The binder covers a surface of the Bacillus competence protein ComG where a helix lies beside several strands and their loops. The strands offer hydrophobic side chains, with polar and charged groups around them.

Target sequence: MVKKHRKRVYLFIGQVQLEFREVSFVEKIVPENKDNLLRFRLRTGDEVTYEKLNNHLIRKVNMRGREVILQNVEMVSYEVTPHLLFINVKDMSGKIYEGVAVRYSEMEINT

The starting design is a three-helix minibinder of 74 residues: MSPLEKAIEELREVISDPELRERAERALRIVFELAENADYEGLSPEEREEYERRMEEAQEVLARIVAEARRQAQ

Predicted complex (target, then binder):
Amino acid sequence: MVKKHRKRVYLFIGQVQLEFREVSFVEKIVPENKDNLLRFRLRTGDEVTYEKLNNHLIRKVNMRGREVILQNVEMVSYEVTPHLLFINVKDMSGKIYEGVAVRYSEMEINT
Amino acid sequence: MSPLEKAIEELREVISDPELRERAERALRIVFELAENADYEGLSPEEREEYERRMEEAQEVLARIVAEARRQAQ
Repeated sequence: MVKKHRKRVYLFIGQVQLEFREVSFVEKIVPENKDNLLRFRLRTGDEVTYEKLNNHLIRKVNMRGREVILQNVEMVSYEVTPHLLFINVKDMSGKIYEGVAVRYSEMEINT
Repeated sequence: MSPLEKAIEELREVISDPELRERAERALRIVFELAENADYEGLSPEEREEYERRMEEAQEVLARIVAEARRQAQ
């Protein structure tokens, strides 16, 4: 259980990293005033949110669907810089996991 | 400056220890390279598993370094 939880946390972080590759061109990301919420827009125009509900981390697309990405989450928090997203997860046992995703600002290249 | 180089500069602002900086930069380059070079939609299930394994490994390294750097900063 503990070993599988750690793997799932890093799979979540890796998924965010993949999605951030698609975000690097045009996006609105995490509203800093919202606790436990990560939101960004993909190049497709789709809006992805990661939201903690009870002790689950839920992924939604365009406010639809409820994919449980993580269970046994006590807290999740995010720190954003122009090109980095720092992710912090605390599980119900109190163990801390950190991850980093790289995001790009949109490049204005007119062709 | 490339997006990766800008990200590295931002990472350096979080990490002041030169040794930790160098290790974190290497891990960040791996994370970036994996994500940038993945033809994810074209990967077989086996290739996707390997990508996920490599990403998890690099992320664990980066996470440990960032946590250590934060402890050193206070």

All structures and outcomes here are computed predictions, not measurements, and real binding may differ. Each trial makes one or more replacements in the parent, meaning the best design so far.

## Trial 1

Problem: Does E60N weaken or strengthen the binder's association with the target?

Solution: It is predicted to strengthen it. On binder helix 3, E60 forms a salt bridge with target R6 and rests against target Y10. The shorter, neutral asparagine instead hydrogen-bonds to target Q17. The binder also shifts, pairing its E52 with target R21, so the gain may reflect the whole rearrangement. E60N is carried forward.

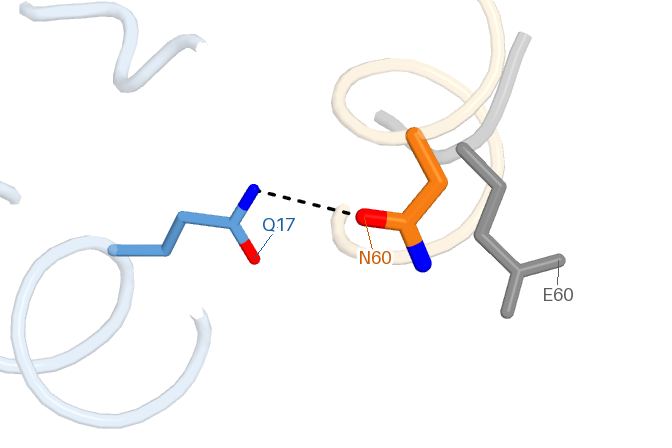
E60N beside target Q17, with the old binder laid onto the new pose, the old side chain gray, the new one orange and target residues blue. The close-ups each come from a single predicted structure, whose polar contacts are dashed; the text counts only contacts that most of the models share.

## Trial 2

Problem: Could Q59R give the binder a tighter hold?

Solution: No, the modelled hold is looser. Q59, on binder helix 3, touches target Q17 and V102 and hydrogen-bonds to the V102 backbone. Arginine keeps only the Q17 contact and brings a positive charge near target R21. Repulsion and the lost bond probably both contribute, and the parent stays.

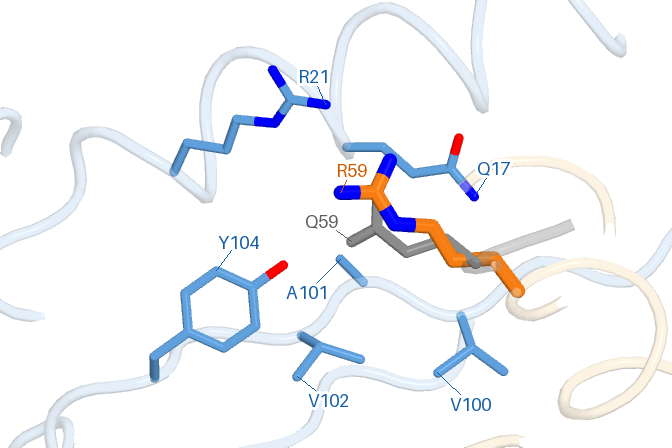
Q59R with target Q17, R21 and V102.

## Trial 3

Problem: What does L28Y/R70H do to binding?

Solution: It greatly weakens predicted binding. In the parent, L28 on helix 2 meets target V102, and R70 on helix 3 forms salt bridges with target E79 and E98. The variant cannot be placed reliably. Tyrosine may crowd a hydrophobic site, while the shorter, mostly neutral histidine is a poor substitute for arginine. Neither is kept.

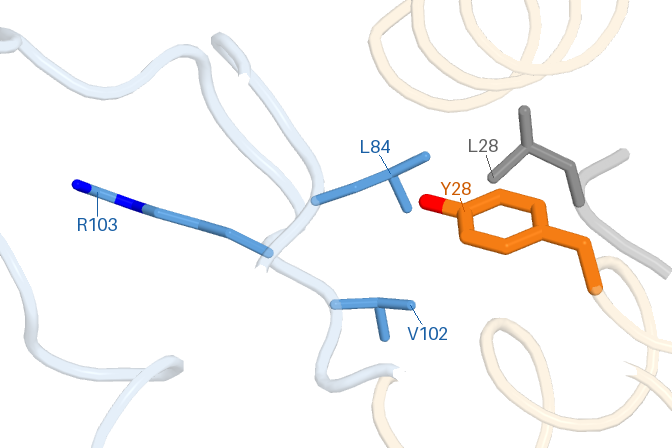
L28Y with target L84, V102 and R103.

## Trial 4

Problem: Does L62K/V66P show enhanced affinity over the parent?

Solution: No, its expected affinity is sharply diminished. On binder helix 3, L62 covers target V100, and V66 covers target F86 and V100. No dependable arrangement emerges for the variant. Lysine would bring charge into a hydrophobic patch and proline could disrupt the helix, but their effects cannot be separated. The parent stands.

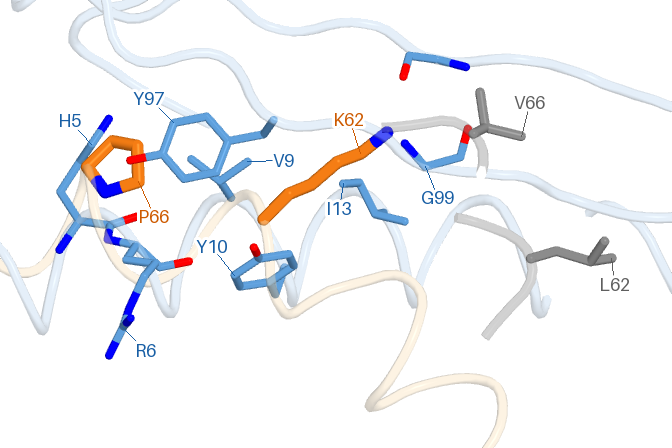
L62K/V66P laid onto the parent's pose, with target Y10, I13, I87 and G99.

## Trial 5

Problem: Is F32L/N60S enhancing, neutral or detrimental for affinity?

Solution: Strongly detrimental, by prediction. F32 on binder helix 2 spans target V102 and Y104, whereas leucine reaches only V102. The binder shifts, and its S60 bonds to target R6 and touches Y10 in place of asparagine's bond to Q17. Losing either the aromatic contact or that bond could explain the drop. Both replacements are discarded.

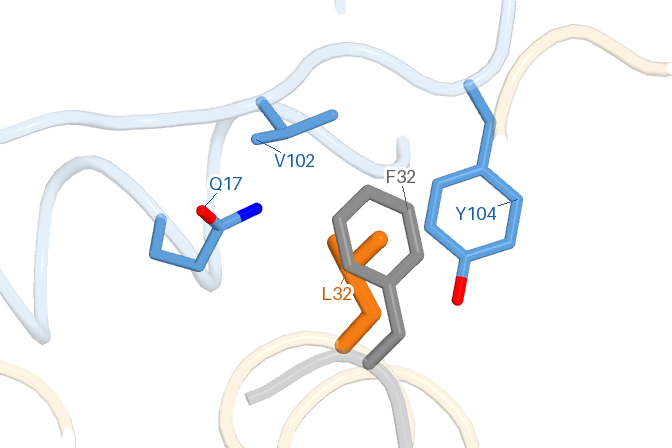
F32L with target Q17, V102 and Y104, the old binder laid onto the new pose.

## Trial 6

Problem: Does E10L/Q59Y weaken or strengthen the association?

Solution: It weakens the computed association severely. E10 on binder helix 1 hydrogen-bonds to target T81 and H83, and binder Q59 to the backbone of target V102. Leucine's side chain cannot form such bonds, and tyrosine may fit poorly in glutamine's place, although the variant's position is too uncertain to tell. The parent is retained.

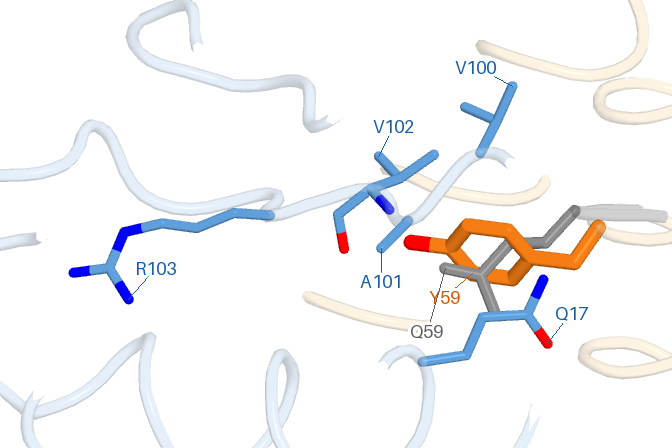
Q59Y laid onto the parent's pose, with target Q17, A101 and V102.

## Trial 7

Problem: Could A35G/E57R tighten the binder's hold?

Solution: No, the predicted hold stays similar. A35 on binder helix 2 sits against target Y104, which glycine only grazes. Position 57 on binder helix 3 makes no lasting target contact with either charge. Neither side chain appears to contribute much, and the pair is not adopted.

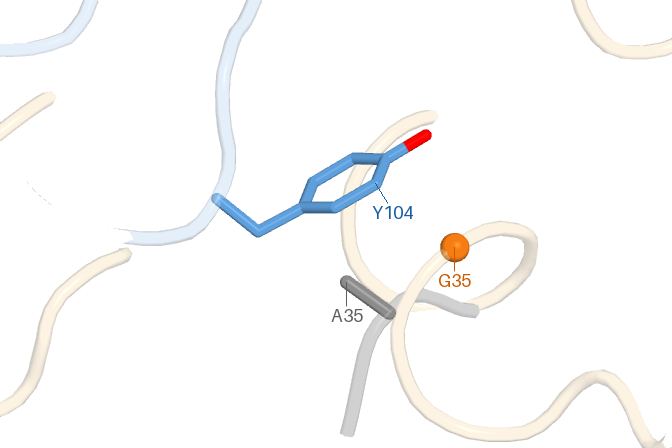
A35G beside target Y104.

## Trial 8

Problem: What does N60D do to binding?

Solution: It weakens modelled binding. Binder N60 hydrogen-bonds to target Q17, but aspartate finds no stable partner. Binder E52 also loses target R21, and binder Q59 loses target V102. Aspartate matches asparagine in size but is charged and cannot donate a side-chain hydrogen bond, suggesting that the neutral amide matters. N60 stays.

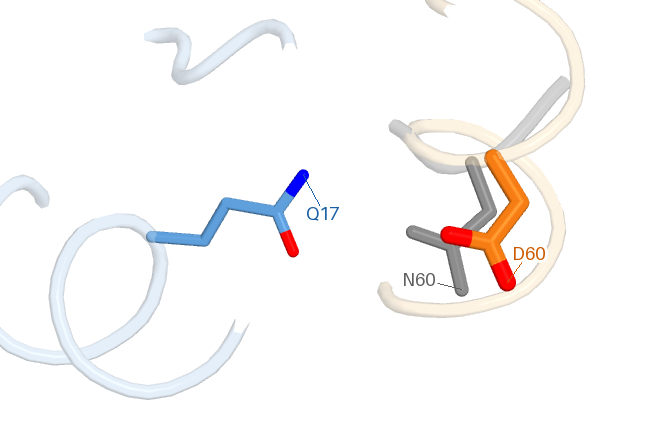
N60D beside target Q17.

## Trial 9

Problem: Does L28F show higher affinity than the parent?

Solution: No, predicted affinity is far lower. Binder L28 contacts target V102, and phenylalanine reaches target L84 as well. However, the binder shifts, and among other changes its V31 leaves target V102 and its A35 leaves target Y104. The larger ring seems to make its extra contact by displacing helix 2. Leucine is kept.

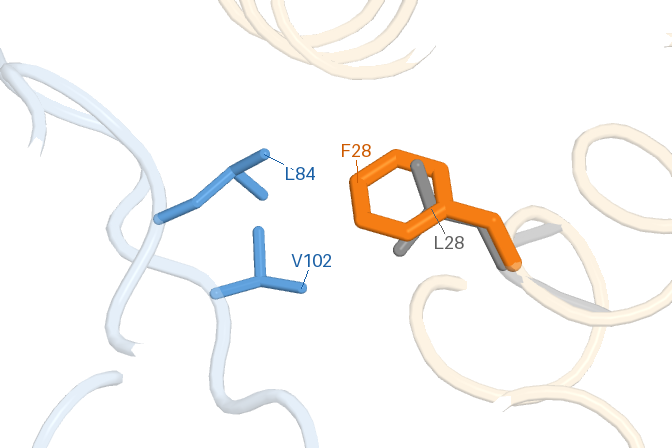
L28F with target L84 and V102, the old binder laid onto the new pose.

## Trial 10

Problem: Is the effect of E52K/L62Q on affinity enhancing, neutral or detrimental?

Solution: The computed effect is highly detrimental. On binder helix 3, E52 pairs with target R21 and L62 lies against target V100. The variant has no trustworthy placement, but lysine would be expected to repel R21, and glutamine would make a hydrophobic contact polar. Either could be responsible, and neither is carried forward.

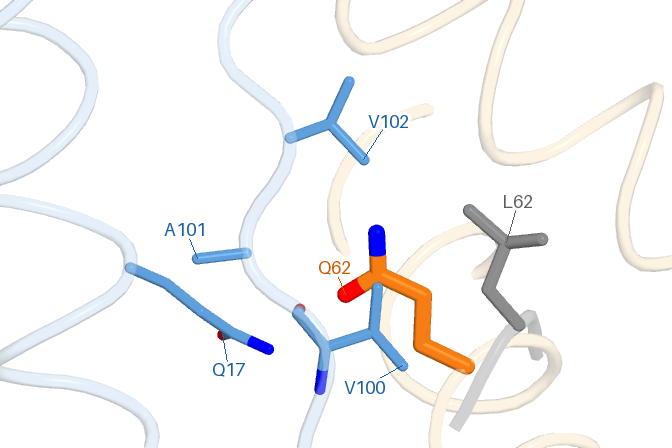
L62Q laid onto the parent's pose, with target Q17, V100, A101 and V102.

## Trial 11

Problem: Does E10H weaken or strengthen the association?

Solution: It is expected to weaken it. Binder E10 hydrogen-bonds to target T81 and to both the side chain and backbone of target H83. Histidine still touches target T81 and P82 but makes none of those bonds. Its rigid ring may sit awkwardly against this loop. The parent is unchanged.

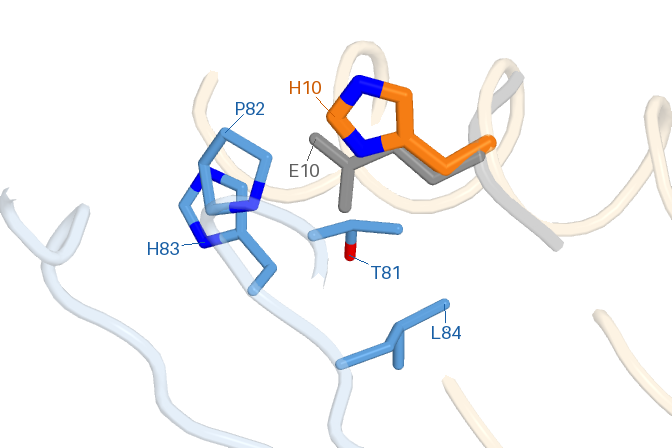
E10H with target T81, P82, H83 and L84.

## Trial 12

Problem: Could A63M/R70E give the binder a firmer hold?

Solution: No, the predicted hold is much looser. A63 on binder helix 3 fits closely against target G99 and V100, while binder R70 pairs with target E79 and E98. Where the variant sits is unclear. Methionine may be too large, and glutamate would face two like charges. Both are set aside.

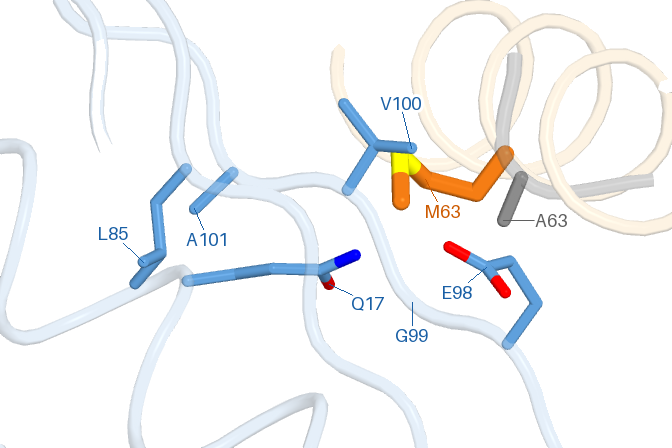
A63M laid onto the parent's pose, with target E98, G99 and V100.

## Trial 13

Problem: What does A7F do to binding?

Solution: It weakens predicted binding. On binder helix 1, both alanine and phenylalanine touch target H83, but the bulkier ring apparently pushes the binder into a different position. New hydrogen bonds to the target backbone form, yet binder L28 and V31 leave target V102, and binder E52 separates from target R21. A7 remains.

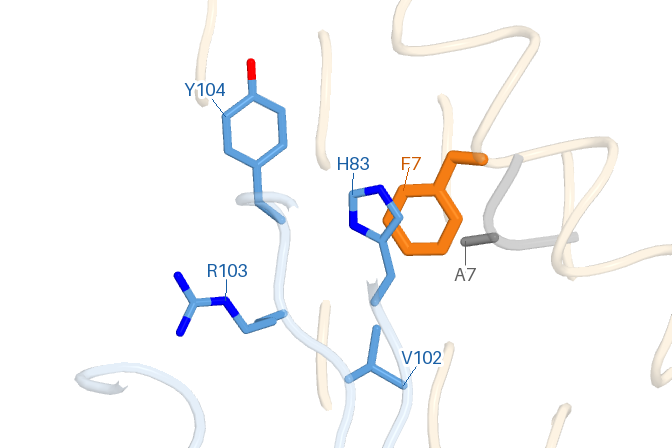
A7F with target H83, V102, R103 and Y104.

## Trial 14

Problem: Does E52D/E56Q show enhanced affinity over the parent?

Solution: Yes, modelled affinity is enhanced. On binder helix 3, D52 preserves the salt bridge to target R21 with a shorter side chain. Binder E56 only brushes target Q17, and Q56 brushes target G14 too. These small differences do not clearly explain the gain or show which replacement supplies it. Both join the parent.

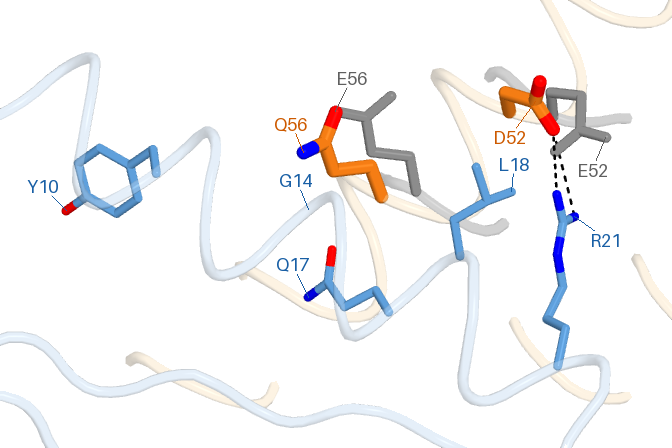
E52D/E56Q with target G14, Q17, L18 and R21.

## Trial 15

Problem: Is L28Y alone enhancing, neutral or detrimental for affinity?

Solution: It is predicted to be very detrimental. Binder L28 rests on target V102, while the tyrosine variant finds no reliable fit. This replacement is therefore damaging even without R70H. Together with L28F, it suggests that the site has too little room for an aromatic ring. The parent keeps leucine.

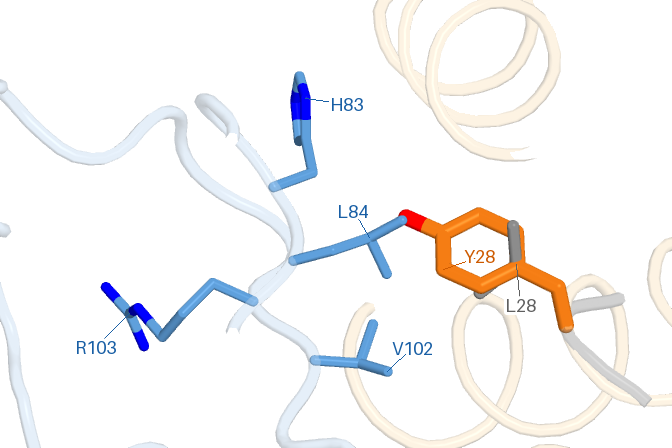
L28Y with target H83, L84, V102 and R103.

## Trial 16

Problem: Does E10S weaken or strengthen the association?

Solution: In the prediction, it does neither. Serine gives up the hydrogen bonds from binder E10 to target T81 and H83 but still touches T81, and binder F32 gains contact with H83. Those bonds thus seem dispensable here, and the cost of E10H may owe more to histidine's shape, though the parents differ. E10S is not adopted.

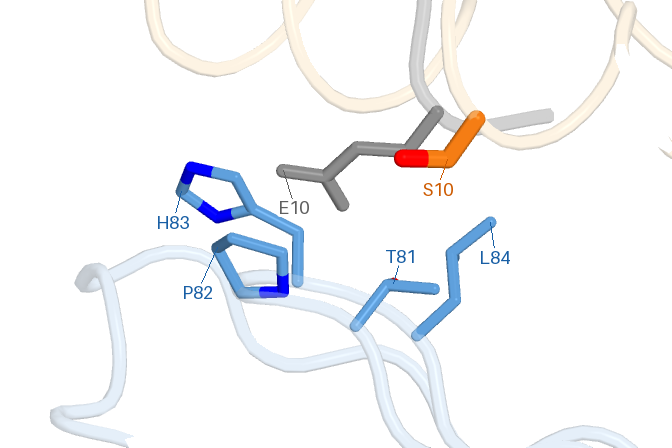
E10S with target T81, P82, H83 and L84.

## Trial 17

Problem: Could M55V/Q59E give the binder a tighter hold?

Solution: Yes, the computed hold is tighter. On binder helix 3, M55 has no consistent partner, whereas V55 leans against target R21. Binder E59 keeps glutamine's contacts, including the bond to the target V102 backbone, and adds contact with target A101 and a salt bridge to R21. Elsewhere, binder E41 pairs with target R43. Charge complementarity would fit the opposite result of Q59R, but valine may share the credit. Both replacements are kept.

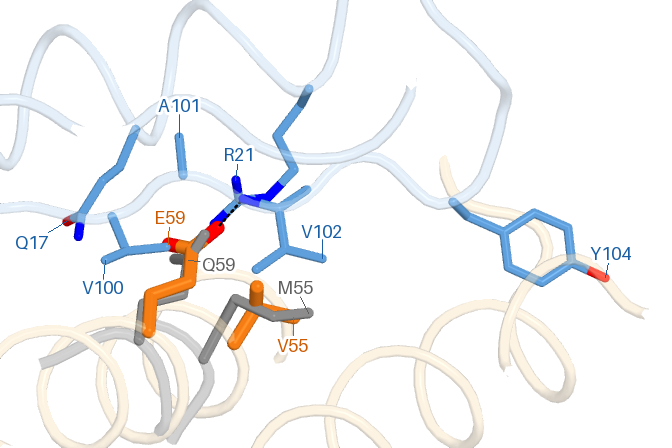
M55V/Q59E with target Q17, R21, A101 and V102.

## What the target wants from a binder

The best design overall carries E52D/M55V/E56Q/Q59E/E60N. It is predicted to bind far better than the starting design, and its interface is modelled with confidence.

Final sequence: MSPLEKAIEELREVISDPELRERAERALRIVFELAENADYEGLSPEEREEYDRRVQEAENVLARIVAEARRQAQ

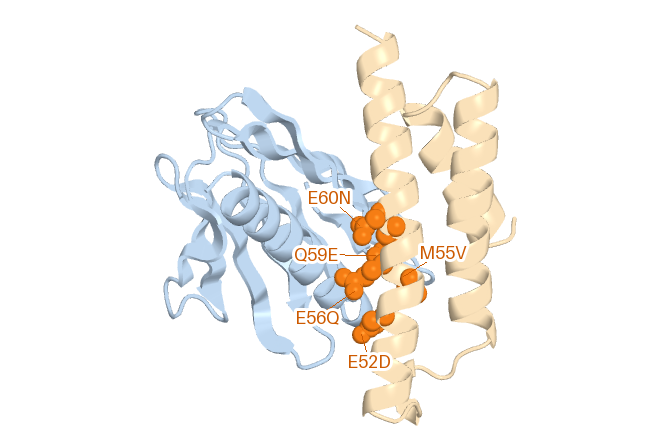
The whole final complex, with the target pale blue, the binder pale orange and side chains that differ from the start as orange spheres.

The predictions favor a closely fitted hydrophobic center over the target's strands. Binder L11, V14 and V66 cover target F86, binder L62 and A63 cover target V100, and binder L28, V31 and F32 surround target V102, with F32 also reaching target Y104.

Along the target's helix, they favor acidic side chains at binder positions 52 and 59 to pair with target R21, with valine at 55 alongside. Neutral amides at binder positions 56 and 60 hydrogen-bond to target Q17 in the final model. At the other end of helix 3, binder R70 complements target E79 and E98, although it is never varied alone. Binder position 10 accepts either glutamate or serine.

The predictions disfavor aromatic rings at binder positions 7 and 28, histidine at 10, arginine at 59 and acids at 60. Paired replacements also suggest, less directly, avoiding polar side chains at 62, bulk at 63, proline at 66 and reversed charges at 52 or 70.